Designing a minibinder against a cyclic nucleotide-binding protein

The target is a cyclic nucleotide-binding domain-containing protein from a Rhodospirillales bacterium. Its site consists of a helical surface and neighbouring strands, approached here by a 63-residue, three-helix binder. All structures and outcomes below come from modelling and, however plausible, remain unconfirmed by experiment.

Target sequence: MADKGAVTIECRAGDVLFEQGQPGDRAYMVRDGLLEVSLIVNGDKQVLGAVGPGEIVGEMALIDDQPRMATVTALDDCVLLAIDRASFRTRLDATDKTTRHLLNRFIHLIRAMAARLAESRAQPR

Starting binder: RRRFVFWSYFRRFRLLMQAMRRNGEDDDEREPLKEEFREIYEEFSDSDFSPFIRFLYDFFFER

A model of the two together, with the target as the first chain:
């Protein structure tokens, strides 16, 4: 019996993988290509950086059940490993409580930083 | 023994701190974040994660 918790998907340069504020039901690991991470700050897009092979995006929404913190767009053609919520939660819940607690504290801090960024640029100059 | 996963969060902290600096956040405006990191360090001081949390604090808030 095959263990089916992850599916390979492809996307094209310019494709939006998910948008800030959307609910999330999966995370993505980059196998090939680059993804751009961005936020809307005071109505304007601000690019935070890029994510490449071996890195994961979108898992925060699966850990704390909050909306996507950022928008993720393909910078070039990508091959991704999509991991659904159920499979991700099963693996997460198998880790020790200290690890899960620290992840939640870090995720809260990351979301707080993003929120402060949005507030600090309410009147950009 | 320690998983690479927490190093991906280091990169996210770095990207966000850089964005905050580009948008004019000064050191005084970052003080609440520094306090939250200190609280996290104290909360996990007896854990295997204490050296990593201290590294993050030193990297982002010490000069």
């Amino acid at each position: 019996m095959a263990d089916k918790g992850a599916v390979t998907i492809e996307c094209r340069a310019g494709d939006v993988l998910f948008e800030q504020g959307q609910p999330g039901d999966r995370a993505y690991m980059v196998r090939d290509g680059l993804l751009e991470v961005s936020l809307i700050v005071n109505g304007d897009k601000q690019v935070l950086g890029a994510v490449g092979p071996g890195e994961i995006v979108g898992e925060m929404a699966l850990i704390d059940d909050q909306p996507r913190m950022a928008t993720v767009t393909a910078l070039d053609d990508c091959v991704l490993l999509a991991i659904d919520r159920a499979s991700f939660r099963t693996r997460l819940d198998a880790t020790d409580k200290t690890t899960r607690h620290l992840l939640n504290r870090f995720i809260h801090l990351i979301r707080a930083m993003a929120a402060r960024l949005a507030e600090s640029r309410a009147q950009p100059r | 023994r320690r998983r690479f996963v927490f190093w991906s969060y280091f990169r996210r902290f770095r990207l966000l701190m850089q964005a905050m600096r580009r948008n004019g956040e000064d050191d005084d405006e970052r003080e609440p974040l520094k306090e939250e990191f200190r609280e996290i360090y104290e909360e996990f001081s007896d854990s295997d994660f204490s050296p990593f949390i201290r590294f993050l604090y030193d990297f982002f808030f010490e000069r």

Replacements are always in the binder. Each variant is built on and compared with the incumbent, the best design so far, which changes only where stated.

1. What does E43R do in helix 2? Result: predicted binding is essentially unchanged. E43 hydrogen-bonds to target H101 and forms a salt bridge with R105. Arginine gives up both, sits near the like charge of R105 and touches L102. The polar pairing appears dispensable, or the new contact offsets its loss.

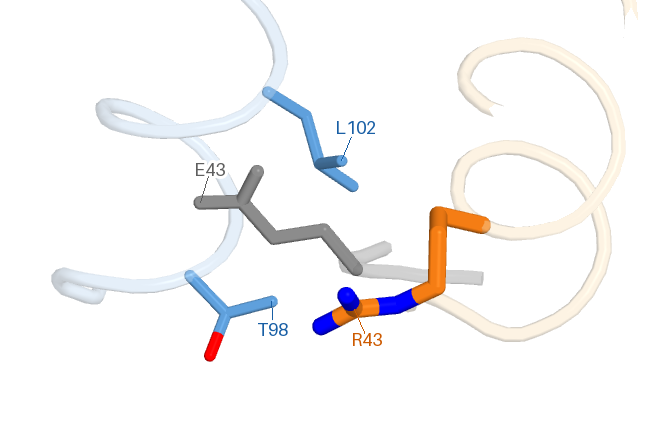
E43R with target T98 and L102, the old binder laid onto the new pose; in close-ups the old side chain is gray, the new one orange and target residues blue. Throughout, dashed lines are the polar contacts of just the one model drawn; some don't hold up in repeat predictions, and the text doesn't count them.

2. How does F6L, in helix 1, fare? Result: it is predicted to be neutral. The phenylalanine rests against target T99, L102, L103 and F106, whereas leucine only grazes L102 and F106. Despite its reach, the ring seems to contribute little in this design.

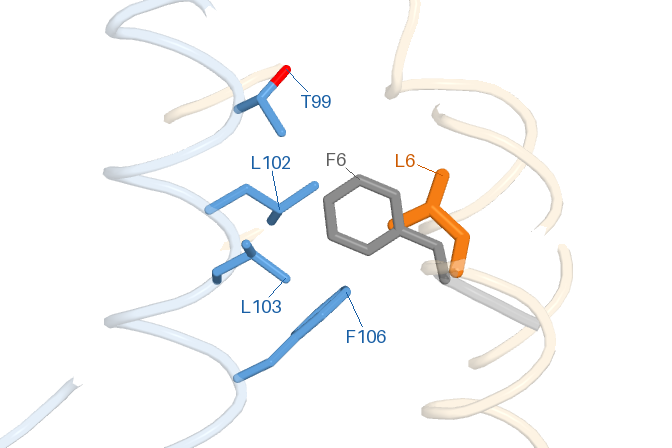
F6L with target T99, L102, L103 and F106.

3. What follows from M17S+E39K+F49L? Result: predicted binding is reduced. Serine nearly loses the methionine's contact with target M113, and position 39 stays marginal to R105. In helix 3, L49 keeps target L102 but loses T98 and T99. Thinner nonpolar packing is a plausible cause, though no replacement is isolated.

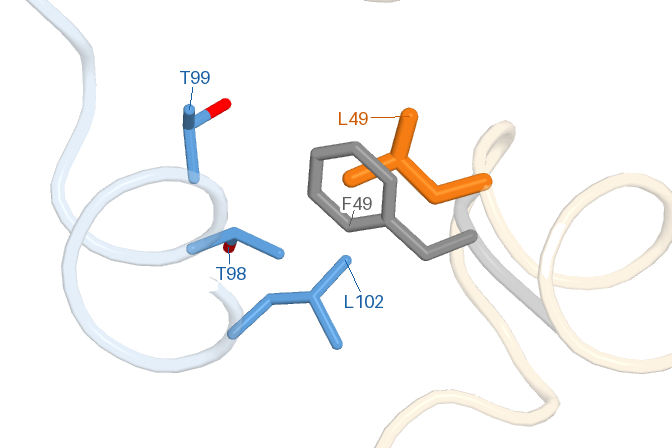
F49L with target T98, T99 and L102.

4. What is the effect of E25D, in the loop after helix 1? Result: the variant scores below the incumbent. Both acids merely brush target R116 and S120. Packing shifts elsewhere in both directions, and the contacts offer no clear explanation.

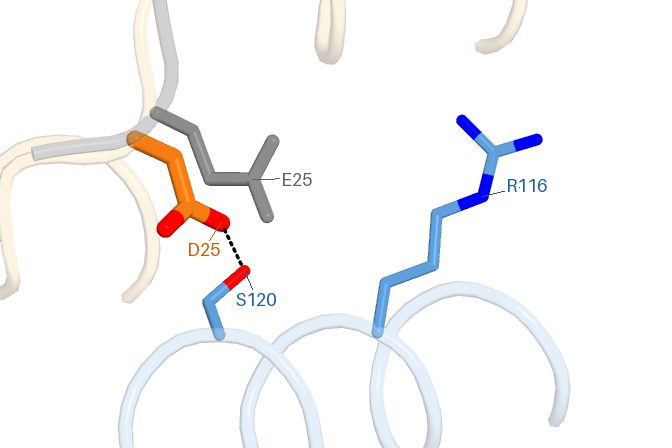
E25D with target R116 and S120.

5. How does Y9F, in helix 1, compare? Result: predicted binding is weaker. The ring keeps target L103, I107 and I110 and adds F106, but without the hydroxyl it cannot hydrogen-bond to E59. This suggests that the position needs a polar tip as well as a nonpolar body.

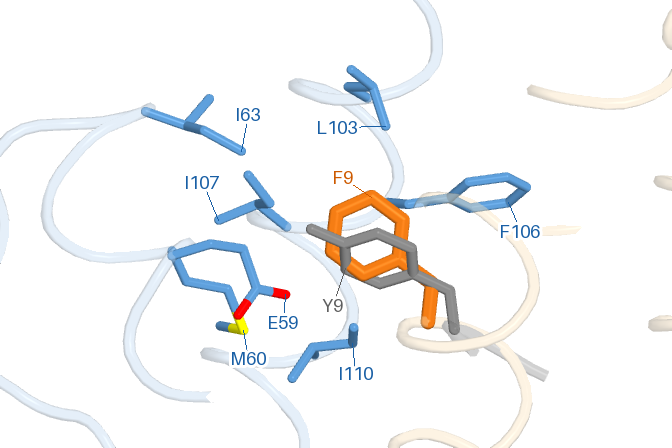
Y9F with target E59, L103, F106, I107 and I110.

6. What happens with N23I+E36D+F37L? Result: the set is predicted to be deleterious. Isoleucine keeps target L117 but loses the asparagine's hydrogen bonds to Q46 and R121. The shorter D36 loses the bond to target H108, while positions 36 and 37 both still touch L109. The missing hydrogen bonds may together account for the decline.

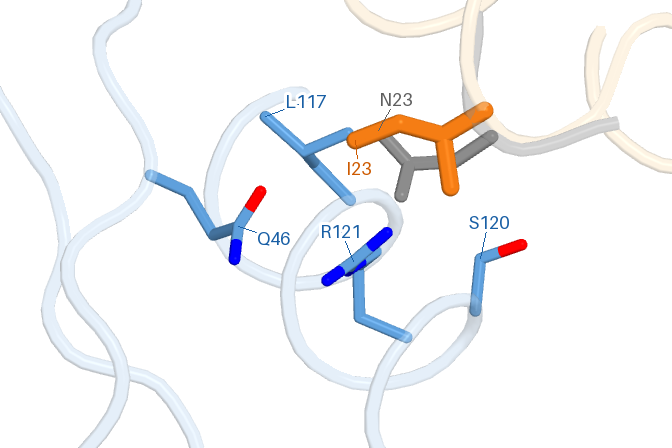
N23I with target Q46, L117, S120 and R121.

7. What does R12N+F13V+I40D+F44N do? Result: predicted binding is greatly reduced, and the binder cannot be placed reliably. In the incumbent, R12 bonds to target E59 and the I56 backbone, F13 covers F106, L109, I110 and M113, and I40 and F44 line the stretch from T98 to F106. Smaller or polar substitutes probably remove too much of this at once.

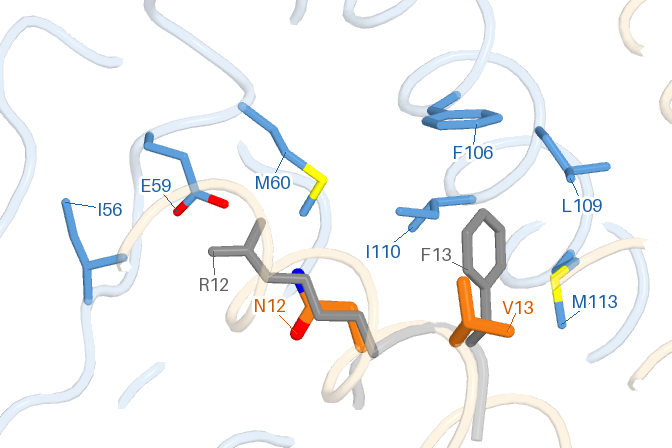
R12N+F13V with target I56, E59, F106, L109, I110 and M113.

8. How does R11E+R12E+F49L fare? Result: it scores far below the incumbent, with no dependable docked structure. The original arginines pair with target E55 and E59 and donate hydrogen bonds to the A50 and I56 backbone. Glutamates would face like charges and could not donate those bonds, a likely cause, though F49L may contribute.

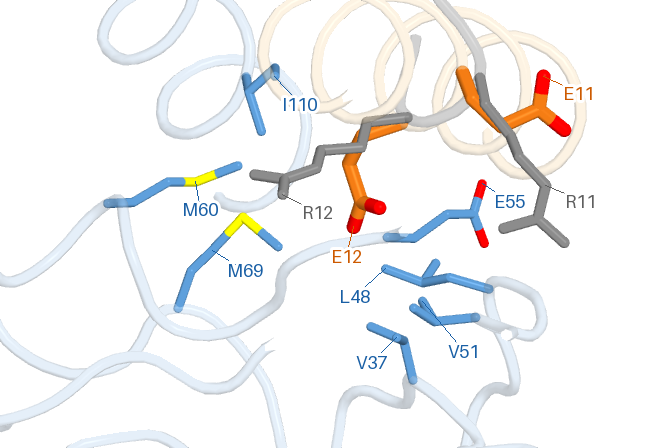
R11E+R12E with target V51, E55, M60 and I110.

9. What is the effect of L16E, in helix 1? Result: it is predicted to be severely damaging, leaving the binding geometry uncertain. The leucine nestles among target L48, I110, M113 and A114. Burying a carboxylate in these nonpolar surroundings would strip away its water without supplying a partner, which probably explains the loss.

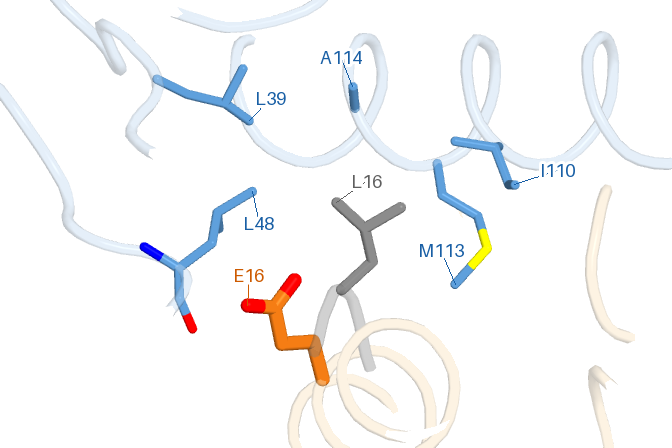
L16E, laid onto the earlier pose, with target L48, I110, M113 and A114.

10. How does L33F, in helix 2, compare? Result: predicted binding is improved, and this variant becomes the incumbent. Leucine reaches only target M113, while phenylalanine also meets L109, A112 and R116. The broader ring appears to cover a stretch of target helix that leucine leaves underused.

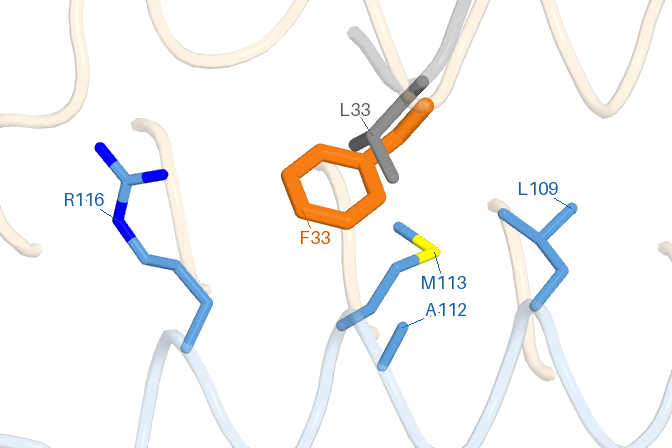
L33F with target L109, A112, M113 and R116.

11. What follows from N23L, at the end of helix 1? Result: predicted binding is weaker. The asparagine hydrogen-bonds to target Q46 and touches L117; leucine loses both interactions and leans on V41 and Q46. Together with variant 6, this suggests that an amide suits this edge better than a hydrocarbon.

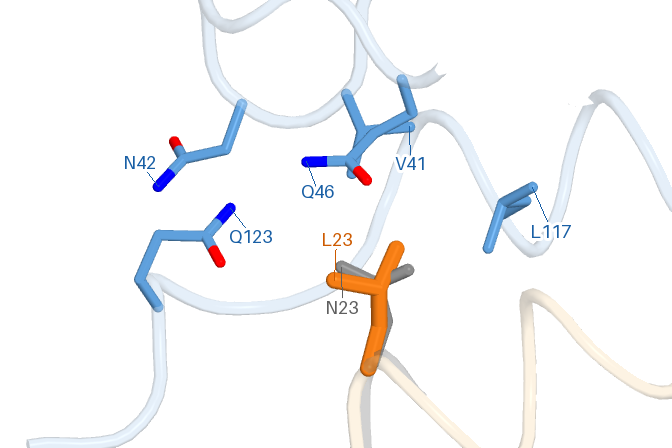
N23L with target V41, Q46 and L117.

12. What does L15D do in helix 1? Result: it is predicted to be tolerated, scoring about level with the incumbent. Aspartate touches target L48 just as leucine does, so this position is probably more exposed than its neighbour 16. Binder N23 also loses its bond to target Q46, a hint that this bond alone may not explain variant 11.

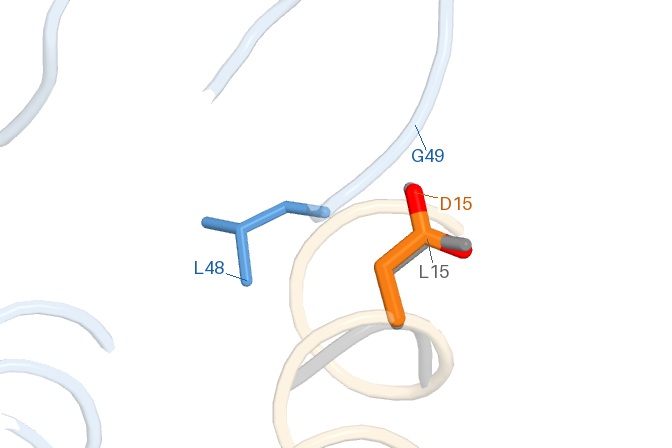
L15D with target L48 and G49.

13. What happens with M17Y+E36P+I40F+F44H? Result: predicted binding is much weaker, and no trustworthy complex emerges. The original residues contact target M113, L109, R105, F106 and L102. Proline could disrupt helix 2, the larger residues at 17 and 40 could crowd the interface, and histidine is more polar than phenylalanine. These possibilities cannot be separated.

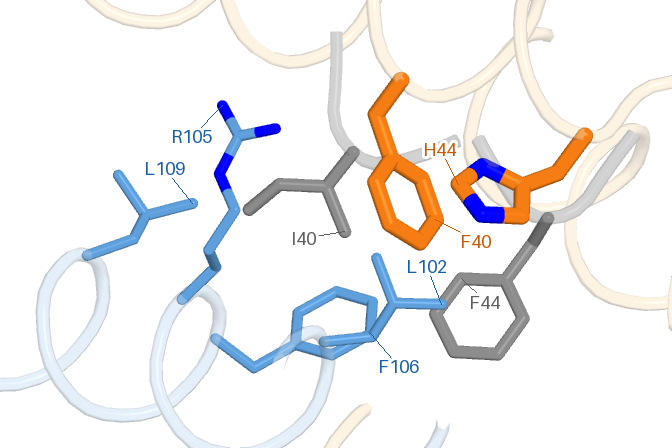
I40F+F44H, laid onto the earlier pose, with target L102, R105, F106 and L109.

14. How does R2V+V5L+R11K+M20F, all in helix 1, fare? Result: it scores far above the incumbent and takes its place. V2 trades a hydrogen bond to target T99 for packing against L92 and T95. L5 settles against target E59 and L103, where valine only skims L103. K11 preserves the bonds to target E55 and the A50 backbone, and F20 meets the same M113, R116 and L117 as methionine. Fuller nonpolar packing may explain the gain, but no single replacement can be credited.

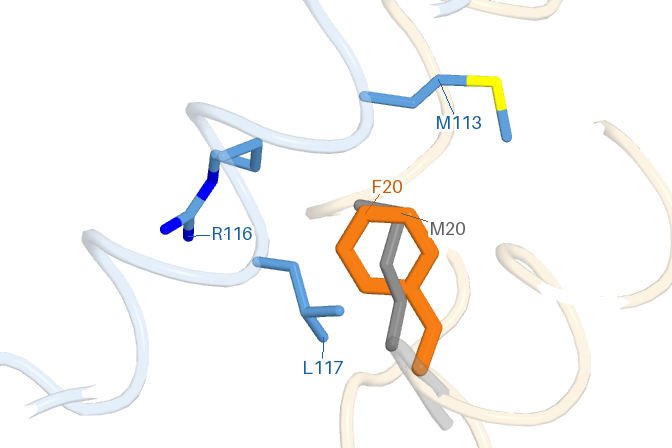
M20F with target M113, R116 and L117.

15. What is the effect of F6Y+Y9M+F13W+E43Q? Result: the set is predicted to be strongly deleterious, with the binder's position unresolved. Methionine cannot reproduce the hydroxyl bond from Y9 to target E59, and glutamine cannot form a salt bridge with R105. Tyrosine and tryptophan add bulk and polar groups where phenylalanines flank target F106. Since position 43 tolerates a charge reversal in variant 1, the helix 1 changes are likelier causes.

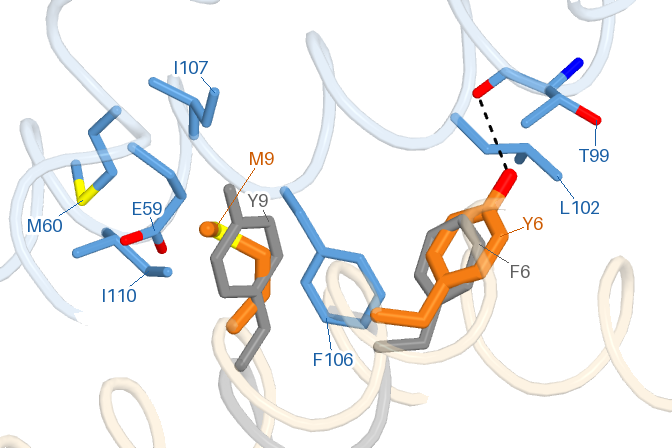
F6Y+Y9M with target E59, T99, L102, F106 and I110.

16. How does F4L+R12E+L16E+F44Y compare? Result: predicted binding is sharply reduced, and the model gives no reliable placement. F4 normally touches target M29 and I56, and F44 lies along T98, H101, L102 and R105. E12 would face the like charge of target E59, while L16E, severely damaging alone in variant 9, could suffice to explain the outcome.

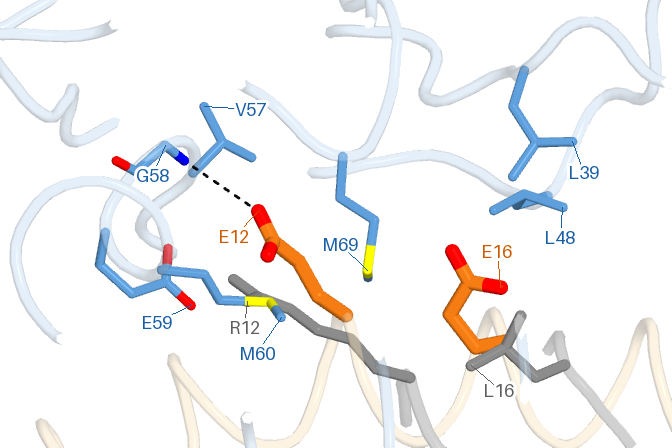
R12E+L16E with target L39, L48, E59 and M60.

17. What follows from E25I+E29T+Y41L? Result: the set is predicted to be advantageous and becomes the incumbent. I25 exchanges a hydrogen bond to target S120 for packing against L117 and S120. T29 touches target R116 in place of a salt bridge, and position 41 has no persistent target contact before or after. Packing may be worth more than exposed polar bonds here, though individual contributions are unknown.

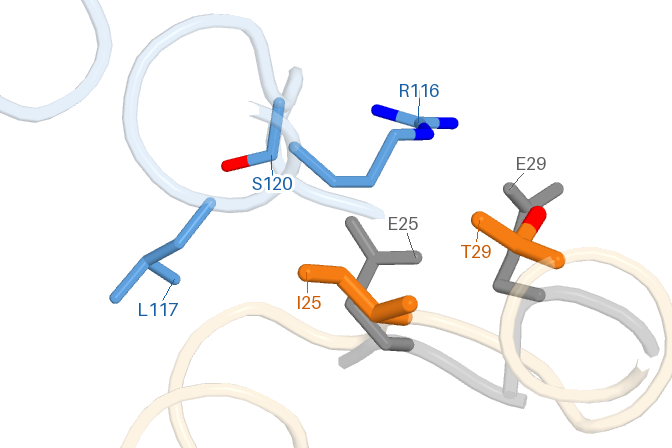
E25I+E29T with target R116, L117 and S120.

18. What does L5G do in helix 1? Result: predicted binding is reduced. Leucine contacts target I56, E59 and L103, while glycine holds none of them. Binder residues 2, 3 and 4 also lose contacts with target T95, D96 and M29, respectively. Lost packing and glycine's flexibility probably loosen the start of the helix.

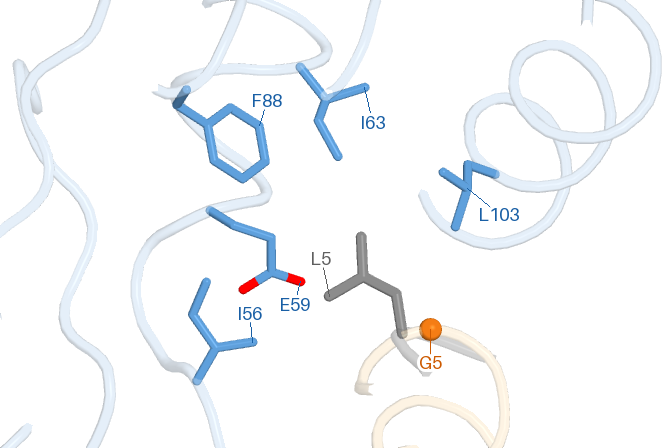
L5G with target I56, E59 and L103.

19. How does F6L+Y9F+F13M fare? Result: it scores below the incumbent. L6 loses target T99, F9 keeps its packing but loses the hydrogen bond to E59, and M13 retains F106 and I110 while losing L109 and M113. The single replacements in variants 2 and 5 point to Y9F more than F6L, though F13M may contribute too.

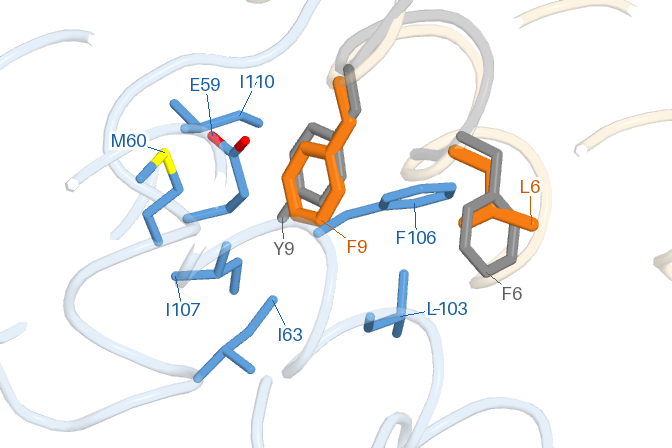
F6L+Y9F with target E59, L103, F106, I107 and I110.

The best design overall is variant 17, which carries R2V+V5L+R11K+M20F+E25I+E29T+L33F+Y41L. Its interface is modelled with confidence, and its predicted binding is far stronger than that of the starting binder.

Final binder: RVRFLFWSYFKRFRLLMQAFRRNGIDDDTREPFKEEFREILEEFSDSDFSPFIRFLYDFFFER

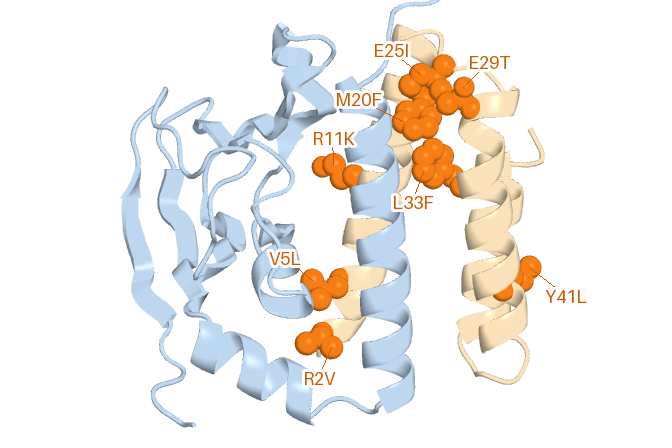
The final complex, with the target pale blue, the binder pale orange and side chains that differ from the start as orange spheres.

The predictions favor broad nonpolar coverage of the target helix from L102 to L117. Single replacements support leucine at binder position 16, phenylalanine at 33, and leucine rather than glycine at 5. Grouped replacements suggest, less firmly, keeping F13, I40, F44 and F49 and adopting V2, F20 and I25.

They also favor a few well-placed polar groups: binder Y9 and R12 facing target E59, a lysine or arginine at 11 facing target E55, and asparagine at 23 near target Q46. Binder positions 6, 15 and 43 each tolerate the one replacement tested alone. The changes to avoid are an acid at 16, losing the hydroxyl at 9, leucine at 23, aspartate at 25 and, on grouped evidence, acids at 11 and 12 or extensive changes to the residues around target F106.